Antibody side chains against a DUF2188 domain

How does an antibody hold a surface that mixes oily side chains with amides and charges of both signs? Covering the oily ones is favorable, but any polar group buried along with them loses its water and needs a new partner. That is the problem posed by our target, a DUF2188 domain-containing protein from Lactobacillales.

The target sequence: MRLTKFIIKMGPVYLIEILSGGLYTTVRKHQAQQFNSYKEAAKASKVAHGRVVKIQVDDRGRMKKHERD

The starting antibody Fv: VH: EVQLVQSGAEVKKPGESLKISCKGSGYQWESQSIGWVRQMPGKGLEWMGIIAPNADFIRYSPSFQGQVTISADKSITTAYLQWSSLKASDTAMYYCARRPGYAGNHFDHWGQGTLVTVSS VL: DIVMTQTPLSSPVTLGQPASISCRSSQSLLNSNGLTLLYWLQQRPGQPPRLLIYEVSNRASGVPDRFSGSGAGTDFTLKISRVEAEDVGVYYCMQGNQYPYTFGGGTKVEIK

This is the structural model for those sequences.
Amino acid sequence: MRLTKFIIKMGPVYLIEILSGGLYTTVRKHQAQQFNSYKEAAKASKVAHGRVVKIQVDDRGRMKKHERD
Amino acid sequence: EVQLVQSGAEVKKPGESLKISCKGSGYQWESQSIGWVRQMPGKGLEWMGIIAPNADFIRYSPSFQGQVTISADKSITTAYLQWSSLKASDTAMYYCARRPGYAGNHFDHWGQGTLVTVSS
Amino acid sequence: DIVMTQTPLSSPVTLGQPASISCRSSQSLLNSNGLTLLYWLQQRPGQPPRLLIYEVSNRASGVPDRFSGSGAGTDFTLKISRVEAEDVGVYYCMQGNQYPYTFGGGTKVEIK
């Protein structure tokens, strides 16, 4: 079964974590922090100056192999 | 239902190695972090570190950097805390707790704890 | 490291009366990101910790409304409006704004 999650894209990278000292990012889409709702993702996207991207994952949170970077 | 089930209590001698486990179920395990917290007998809580399985991302508290190893096995949705050489001062209760993958809600589920006793 | 200081260390309370627990951070938890990641945990005797309050004032799922959190900057408060027998335990604040995450020293709530 597929579940809808949301991640934050910031140009060539994806958001992992927001900390007081800065943002942690990755070039690998499947390593991005997943948000359960658009509302939570949108809050983070404003802080990170990114955009919300919708993804599909299985019940363990994994993206399909061809969607992994 | 979200569950974090830890391995059983351990009685060890100084210098021995140990690897304790925290198995998660009932949620999107790979996309959510697992933190480890120590509680020495009669004392408060200490954050040891955290692992995000999807990101291959590990952070240690400076107090525990080089003292323990945090790891995970995605195939069995299990996180680990490991010592190469135990000390008597490692005697404590060890908890795992999950951090959901969104801001604001940290450590919303905790394992039952693993008591580690290290004595000569 | 952000140092979290709790007072009092122990809070004996008569059943049905309020309790108030203070937590102070060594630096402001209001980050430039607009987040204040201040948490309250409850640890009943012999049990693992349980999340009560996240992000200063939001009750976690299943937490009764007699628990409330407030504060800003460096000063935060957990209140129990009417203490019940099941509220006995140790309460911890924790900050998640930066690594390492740090806890307050704990406040023991007990019935007198």

Binder residues are marked HC for heavy chain or LC for light chain, and unmarked residues are the target's. Numbering runs sequentially along each chain, following no antibody scheme. Every structure and every verdict on binding here is a computer prediction, with nothing measured. Each design is made from the running best, initially the starting Fv, and compared with it.

Will the target be bound less tightly after HC Y102F and LC E55Y? Yes, less tightly, the prediction says. HC Tyr102 in CDR-H3 rests against Phe35, and LC Glu55 forms a salt bridge with Lys43. The edits remove a hydroxyl and a negative charge, but the variant cannot be placed reliably on the target, and this pair alone cannot tell us which loss matters.

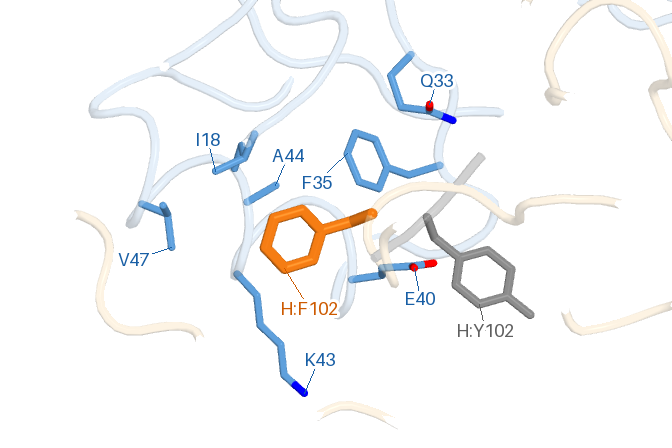
HC Y102F near Ile18, Phe35 and Ala44, with the old side chain gray, the new one orange and target residues blue. In every panel, a dashed line is a polar contact in that particular model; the text goes by what most predictions agree on, which may be fewer bonds.

Is predicted binding stronger or weaker with HC Y102R and LC N97L? Much weaker. A positive charge replaces the ring beside Phe35, while LC Asn97, which grazes Ser20, turns nonpolar. Either could be a chemical mismatch, though the new contacts are uncertain.

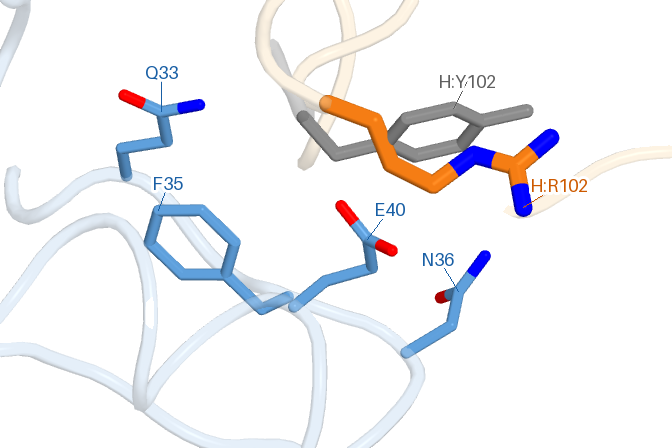
HC Y102R with the target's Gln33, Phe35 and Glu40.

Do HC R99S and HC G101S strengthen the binder's hold? No, modelled binding gets weaker. HC Arg99 pairs with Glu17, and serine has neither the reach nor the charge to do so. That is a plausible cause, but HC Gly101 also changes, beside Gln33 and Gln34, and no dependable structure settles the matter.

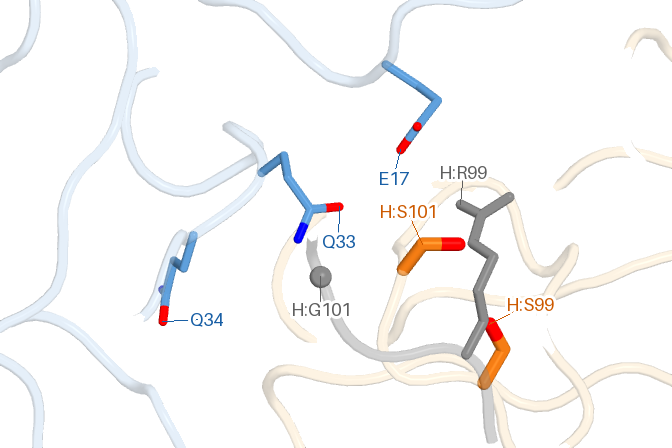
HC R99S and HC G101S with the target's Glu17, Gln33 and Gln34.

Will HC E30A loosen the grip on the target? Yes, a looser grip is predicted. HC Glu30 in CDR-H1 makes a salt bridge with Arg62 and a backbone-to-backbone hydrogen bond with Arg60. The variant's placement is unclear, but alanine could still offer that backbone, so the missing acidic side chain is the likely cost.

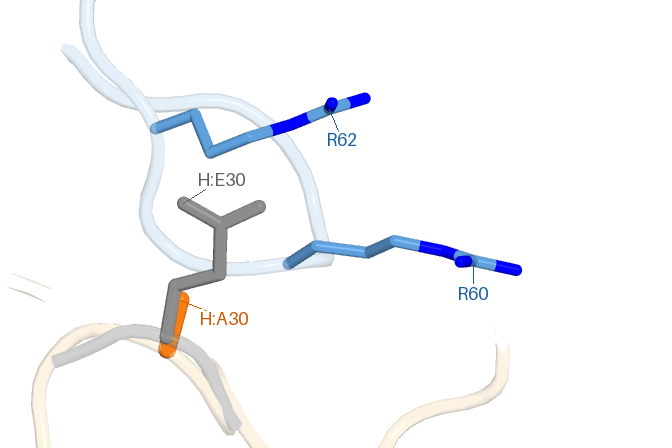
HC E30A with the target's Arg60 and Arg62.

Pick the word for binding with HC Y102F alone: stronger or weaker? Stronger, as computed, and this becomes the running best. Where tyrosine leaned on Phe35, phenylalanine nestles among Leu15, Glu17, Ile18, Gln33, Phe35 and Ala44. Without the hydroxyl, the ring apparently settles better into a largely nonpolar pocket. This also points to LC E55Y as the liability in the earlier pair.

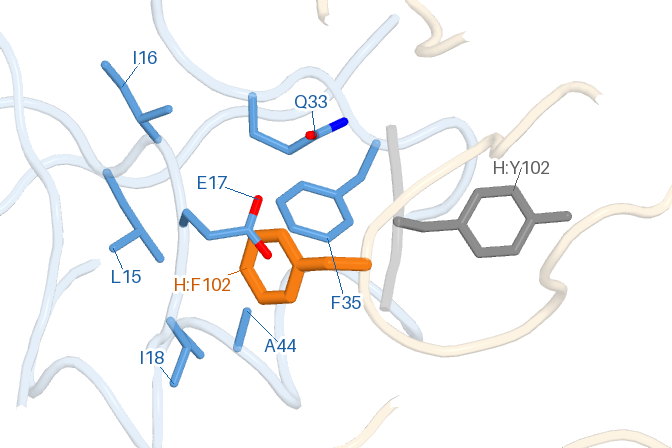
HC Y102F amid the target's Leu15, Ile18, Phe35 and Ala44.

Does HC A103L strengthen the hold? Yes, it strengthens predicted binding, and the edit is kept. Alanine only brushes Glu40, whereas leucine also reaches lightly to Phe35, Lys43 and Ala44. Next door, HC Phe102 trades Ala44 for Ile16. The larger side chain probably helps by covering more of the target's helix.

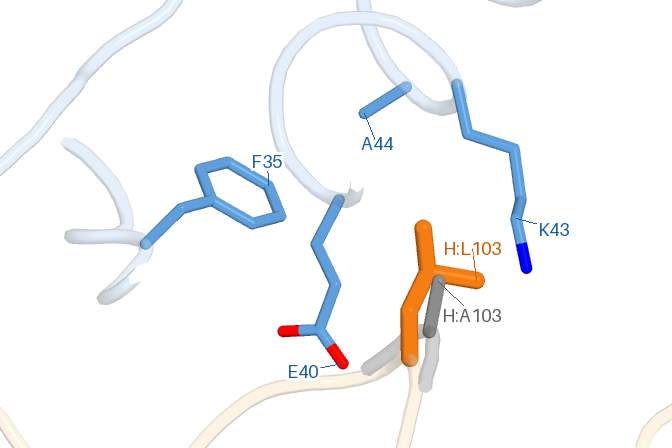
HC A103L with the target's Phe35, Glu40, Lys43 and Ala44.

Will the target be held less tightly after HC R99S and HC L103I? Yes, far less tightly in the prediction, which yields no trustworthy arrangement. Glu17 again loses its arginine partner, and isoleucine branches closer to the backbone beside the helix. Suspicion of HC R99S grows, although neither design tests it alone.

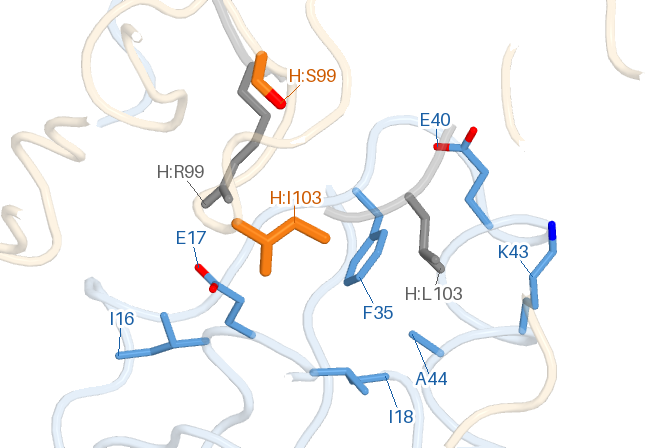
HC R99S and HC L103I, laid onto the earlier design's pose, near Glu17, Phe35 and Glu40.

Stronger or weaker: which describes binding after HC G104K? Weaker, by a large computed margin. Glycine hardly meets Glu40, while lysine forms a salt bridge with it, so the local contact does not explain the result. Elsewhere, backbone hydrogen bonds from HC Pro100 to Gln33 and HC Lys74 to Arg60 disappear. Perhaps CDR-H3 needs glycine's flexibility more than another charge pair.

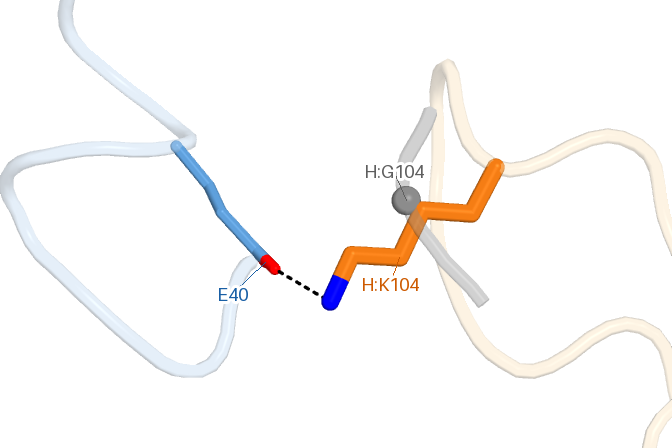
HC G104K with the target's Glu40.

Do HC Q28G and HC L103V tighten the hold? No, predicted binding gets much weaker. HC Gln28 lies against Leu3, Lys5, Arg60 and Gly61 and hydrogen-bonds to Lys5. Glycine deletes that side chain, and valine shortens the reach toward the helix. Both may cost contact, but the resulting geometry is unresolved.

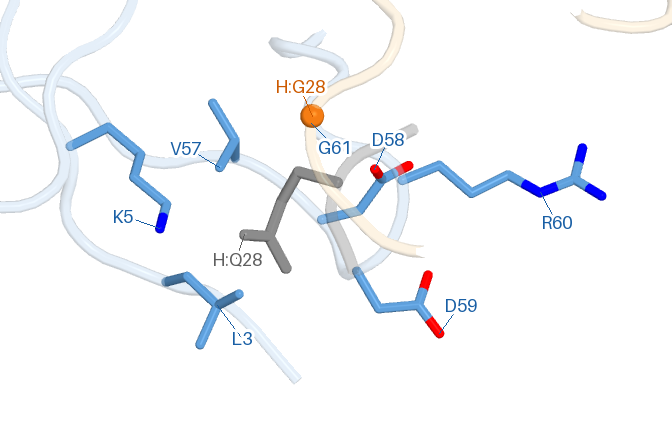
HC Q28G with the target's Leu3, Lys5, Arg60 and Gly61.

Will binding be looser after HC S31W? Yes, it is expected to be far looser. HC Ser31 sits against Gln34 and hydrogen-bonds to it. Tryptophan is probably too bulky for that spot, though there is no reliable complex to inspect.

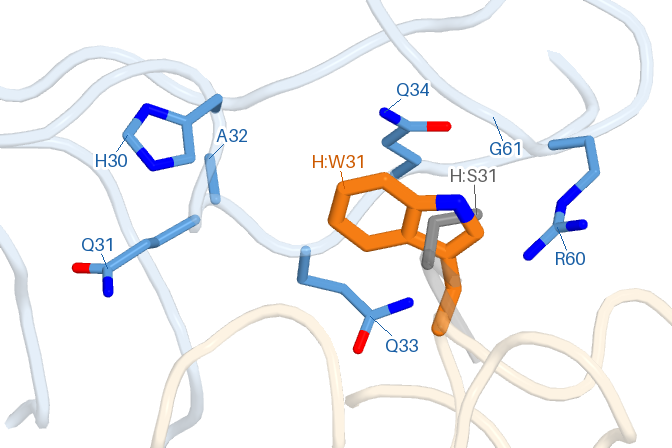
HC S31W with the target's Gln31, Gln34 and Arg60.

Which word fits binding with HC Y27R and HC R59W, stronger or weaker? Much weaker, as modelled. HC Tyr27 skims Asp59 and Arg60, and its replacement skims Met1 and Asp59. HC Arg59 just reaches Tyr24, whereas tryptophan rests on Leu19. Meanwhile HC Gln28 loses Arg60 and Gly61, and HC Trp29 loses its backbone bond to Arg60. Disturbing CDR-H1 may outweigh the new contacts, but neither edit can be singled out.

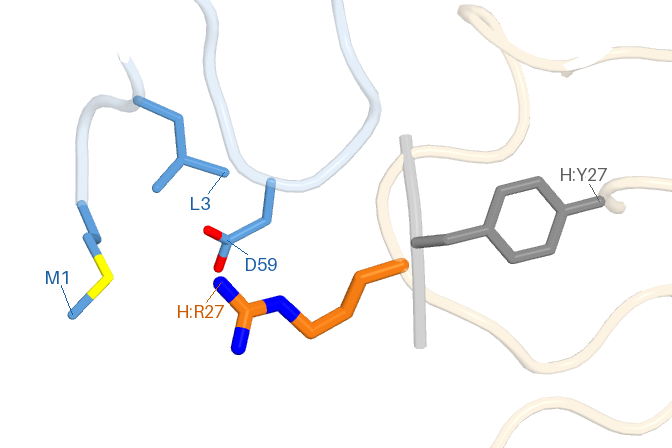
HC Y27R with the target's Met1, Leu3 and Asp59.

Do LC N33D and LC L35W strengthen the grip? Yes, predicted binding improves, and both join the running best. In CDR-L1, LC Leu35 meets only Ile18, while tryptophan spans Ile18, Lys43, Ala44 and Val47. LC Asp33 keeps asparagine's contact with Val47 but gives up Ile18 and a hydrogen bond to the Leu19 backbone. Broader coverage of strand and helix may explain the gain, which belongs to the pair.

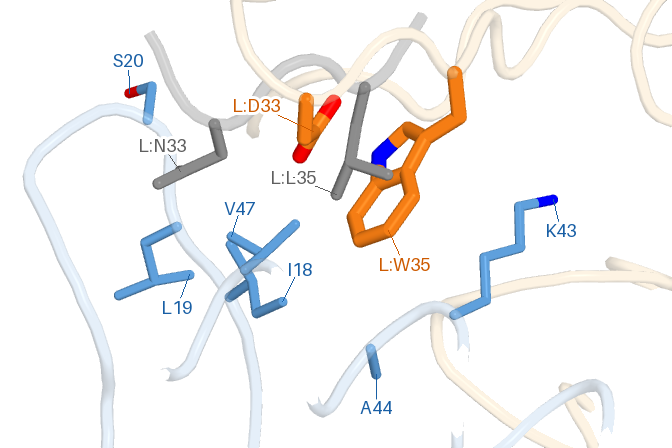
LC N33D and LC L35W with the target's Ile18, Lys43, Ala44 and Val47.

Will the target be bound less tightly after HC Q28N? Yes, far less tightly, by computation. Glutamine touches Leu3, Arg60 and Gly61 and hydrogen-bonds to Lys5 and the Asp59 backbone. Asparagine still touches Lys5 but bonds to Gln34 instead. The amide is the same, only one carbon closer to the backbone, so reach seems to matter.

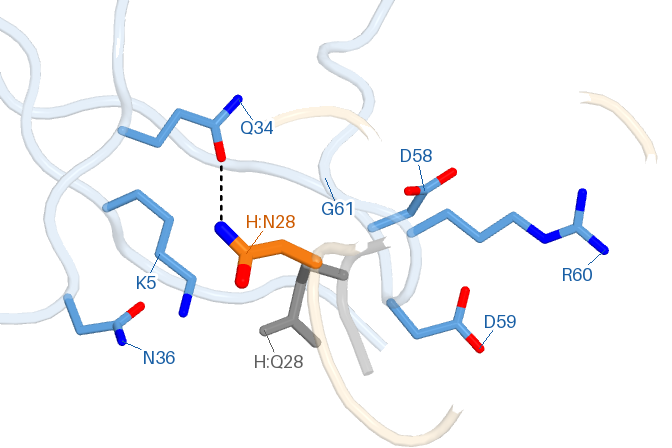
HC Q28N with the target's Lys5, Gln34, Asp59 and Arg60.

Is binding stronger or weaker with LC Y99H? Weaker, the prediction says. LC Tyr99 in CDR-L3 lies against Glu17 and Leu19 and hydrogen-bonds to Glu17. Histidine retains only Leu19, presumably because it is too short to reach the carboxylate.

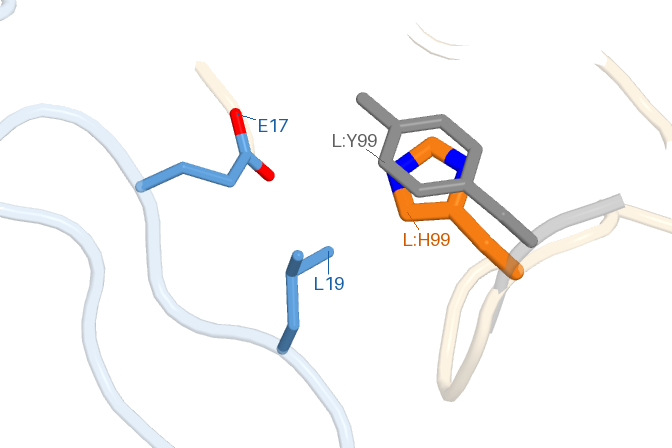
LC Y99H with the target's Glu17 and Leu19.

Does LC Q98N strengthen the hold? No, modelled binding stays roughly where it was, and the running best keeps its glutamine. A glancing contact with Ser20 becomes a hydrogen bond, which may merely replace one that water already supplies.

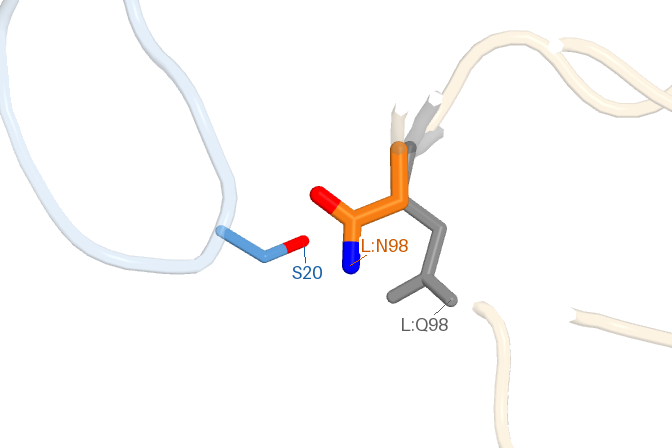
LC Q98N with the target's Ser20.

Will HC S31Q and HC F57L loosen the grip? Yes, a far looser grip is predicted, with no clear binding arrangement. The serine against Gln34 again grows larger, and CDR-H2 loses the ring that lies against Glu17 and Tyr24. Crowding, lost aromatic contact or both could be responsible.

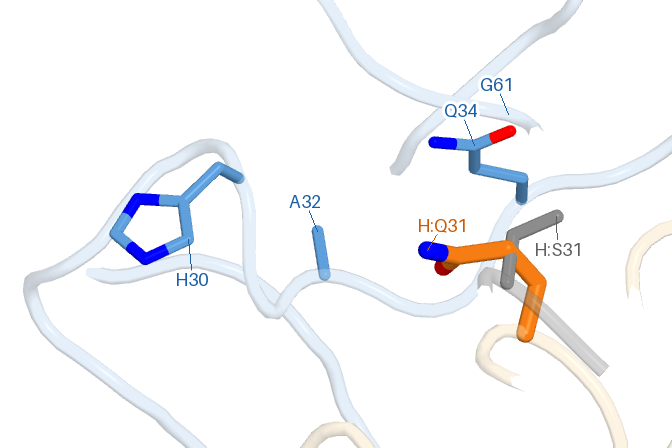
HC S31Q with the target's His30, Ala32, Gln34 and Gly61.

Pick the word for binding with HC Q32Y and HC G101Q: stronger or weaker? Stronger, as predicted, and both edits are kept. HC Gln32 has no lasting partner on the target, but tyrosine hydrogen-bonds to Asn36. HC Gly101 only grazes Gln33, whereas glutamine lies along Gln33 and Phe35 and bonds to the Asn36 backbone. Together they seem to satisfy this loop's polar groups, though their separate shares are unknown.

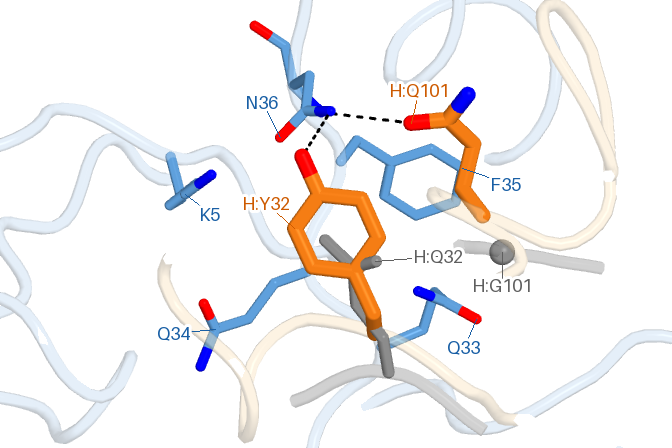
HC Q32Y and HC G101Q with the target's Gln33, Phe35 and Asn36.

That design is the best overall, and it is predicted to bind far better than the start. It carries HC Q32Y, HC G101Q, HC Y102F, HC A103L, LC N33D and LC L35W.

Its sequence: VH: EVQLVQSGAEVKKPGESLKISCKGSGYQWESYSIGWVRQMPGKGLEWMGIIAPNADFIRYSPSFQGQVTISADKSITTAYLQWSSLKASDTAMYYCARRPQFLGNHFDHWGQGTLVTVSS VL: DIVMTQTPLSSPVTLGQPASISCRSSQSLLNSDGWTLLYWLQQRPGQPPRLLIYEVSNRASGVPDRFSGSGAGTDFTLKISRVEAEDVGVYYCMQGNQYPYTFGGGTKVEIK

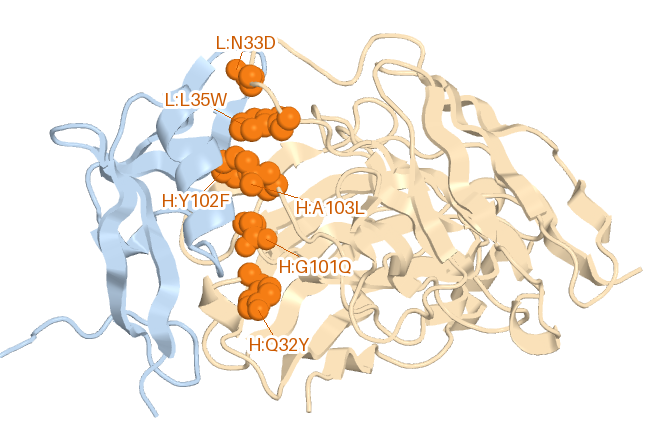
The final complex, with the target pale blue, the binder pale orange and side chains that differ from the start as orange spheres.

So what does this target want? Over the patch formed by Ile18, Phe35, Ala44 and Val47, the predictions favor nonpolar side chains: HC Phe102, HC Leu103 and LC Trp35, the last tested only alongside LC Asp33. Around it they favor polar partners with enough reach: HC Gln28 for Lys5, HC Glu30 near Arg62, LC Tyr99 for Glu17, and HC Tyr32 with HC Gln101 for Asn36. Paired edits suggest, less firmly, keeping HC Arg99 for Glu17, LC Glu55 for Lys43 and the HC Phe57 ring against Tyr24.

The predictions disfavor a hydroxyl or charge at HC 102, a shorter side chain at HC 28, bulk in place of HC Ser31 and lysine in place of HC Gly104. They also caution against adding a salt bridge or hydrogen bond at the expense of the contacts that already seat the loops.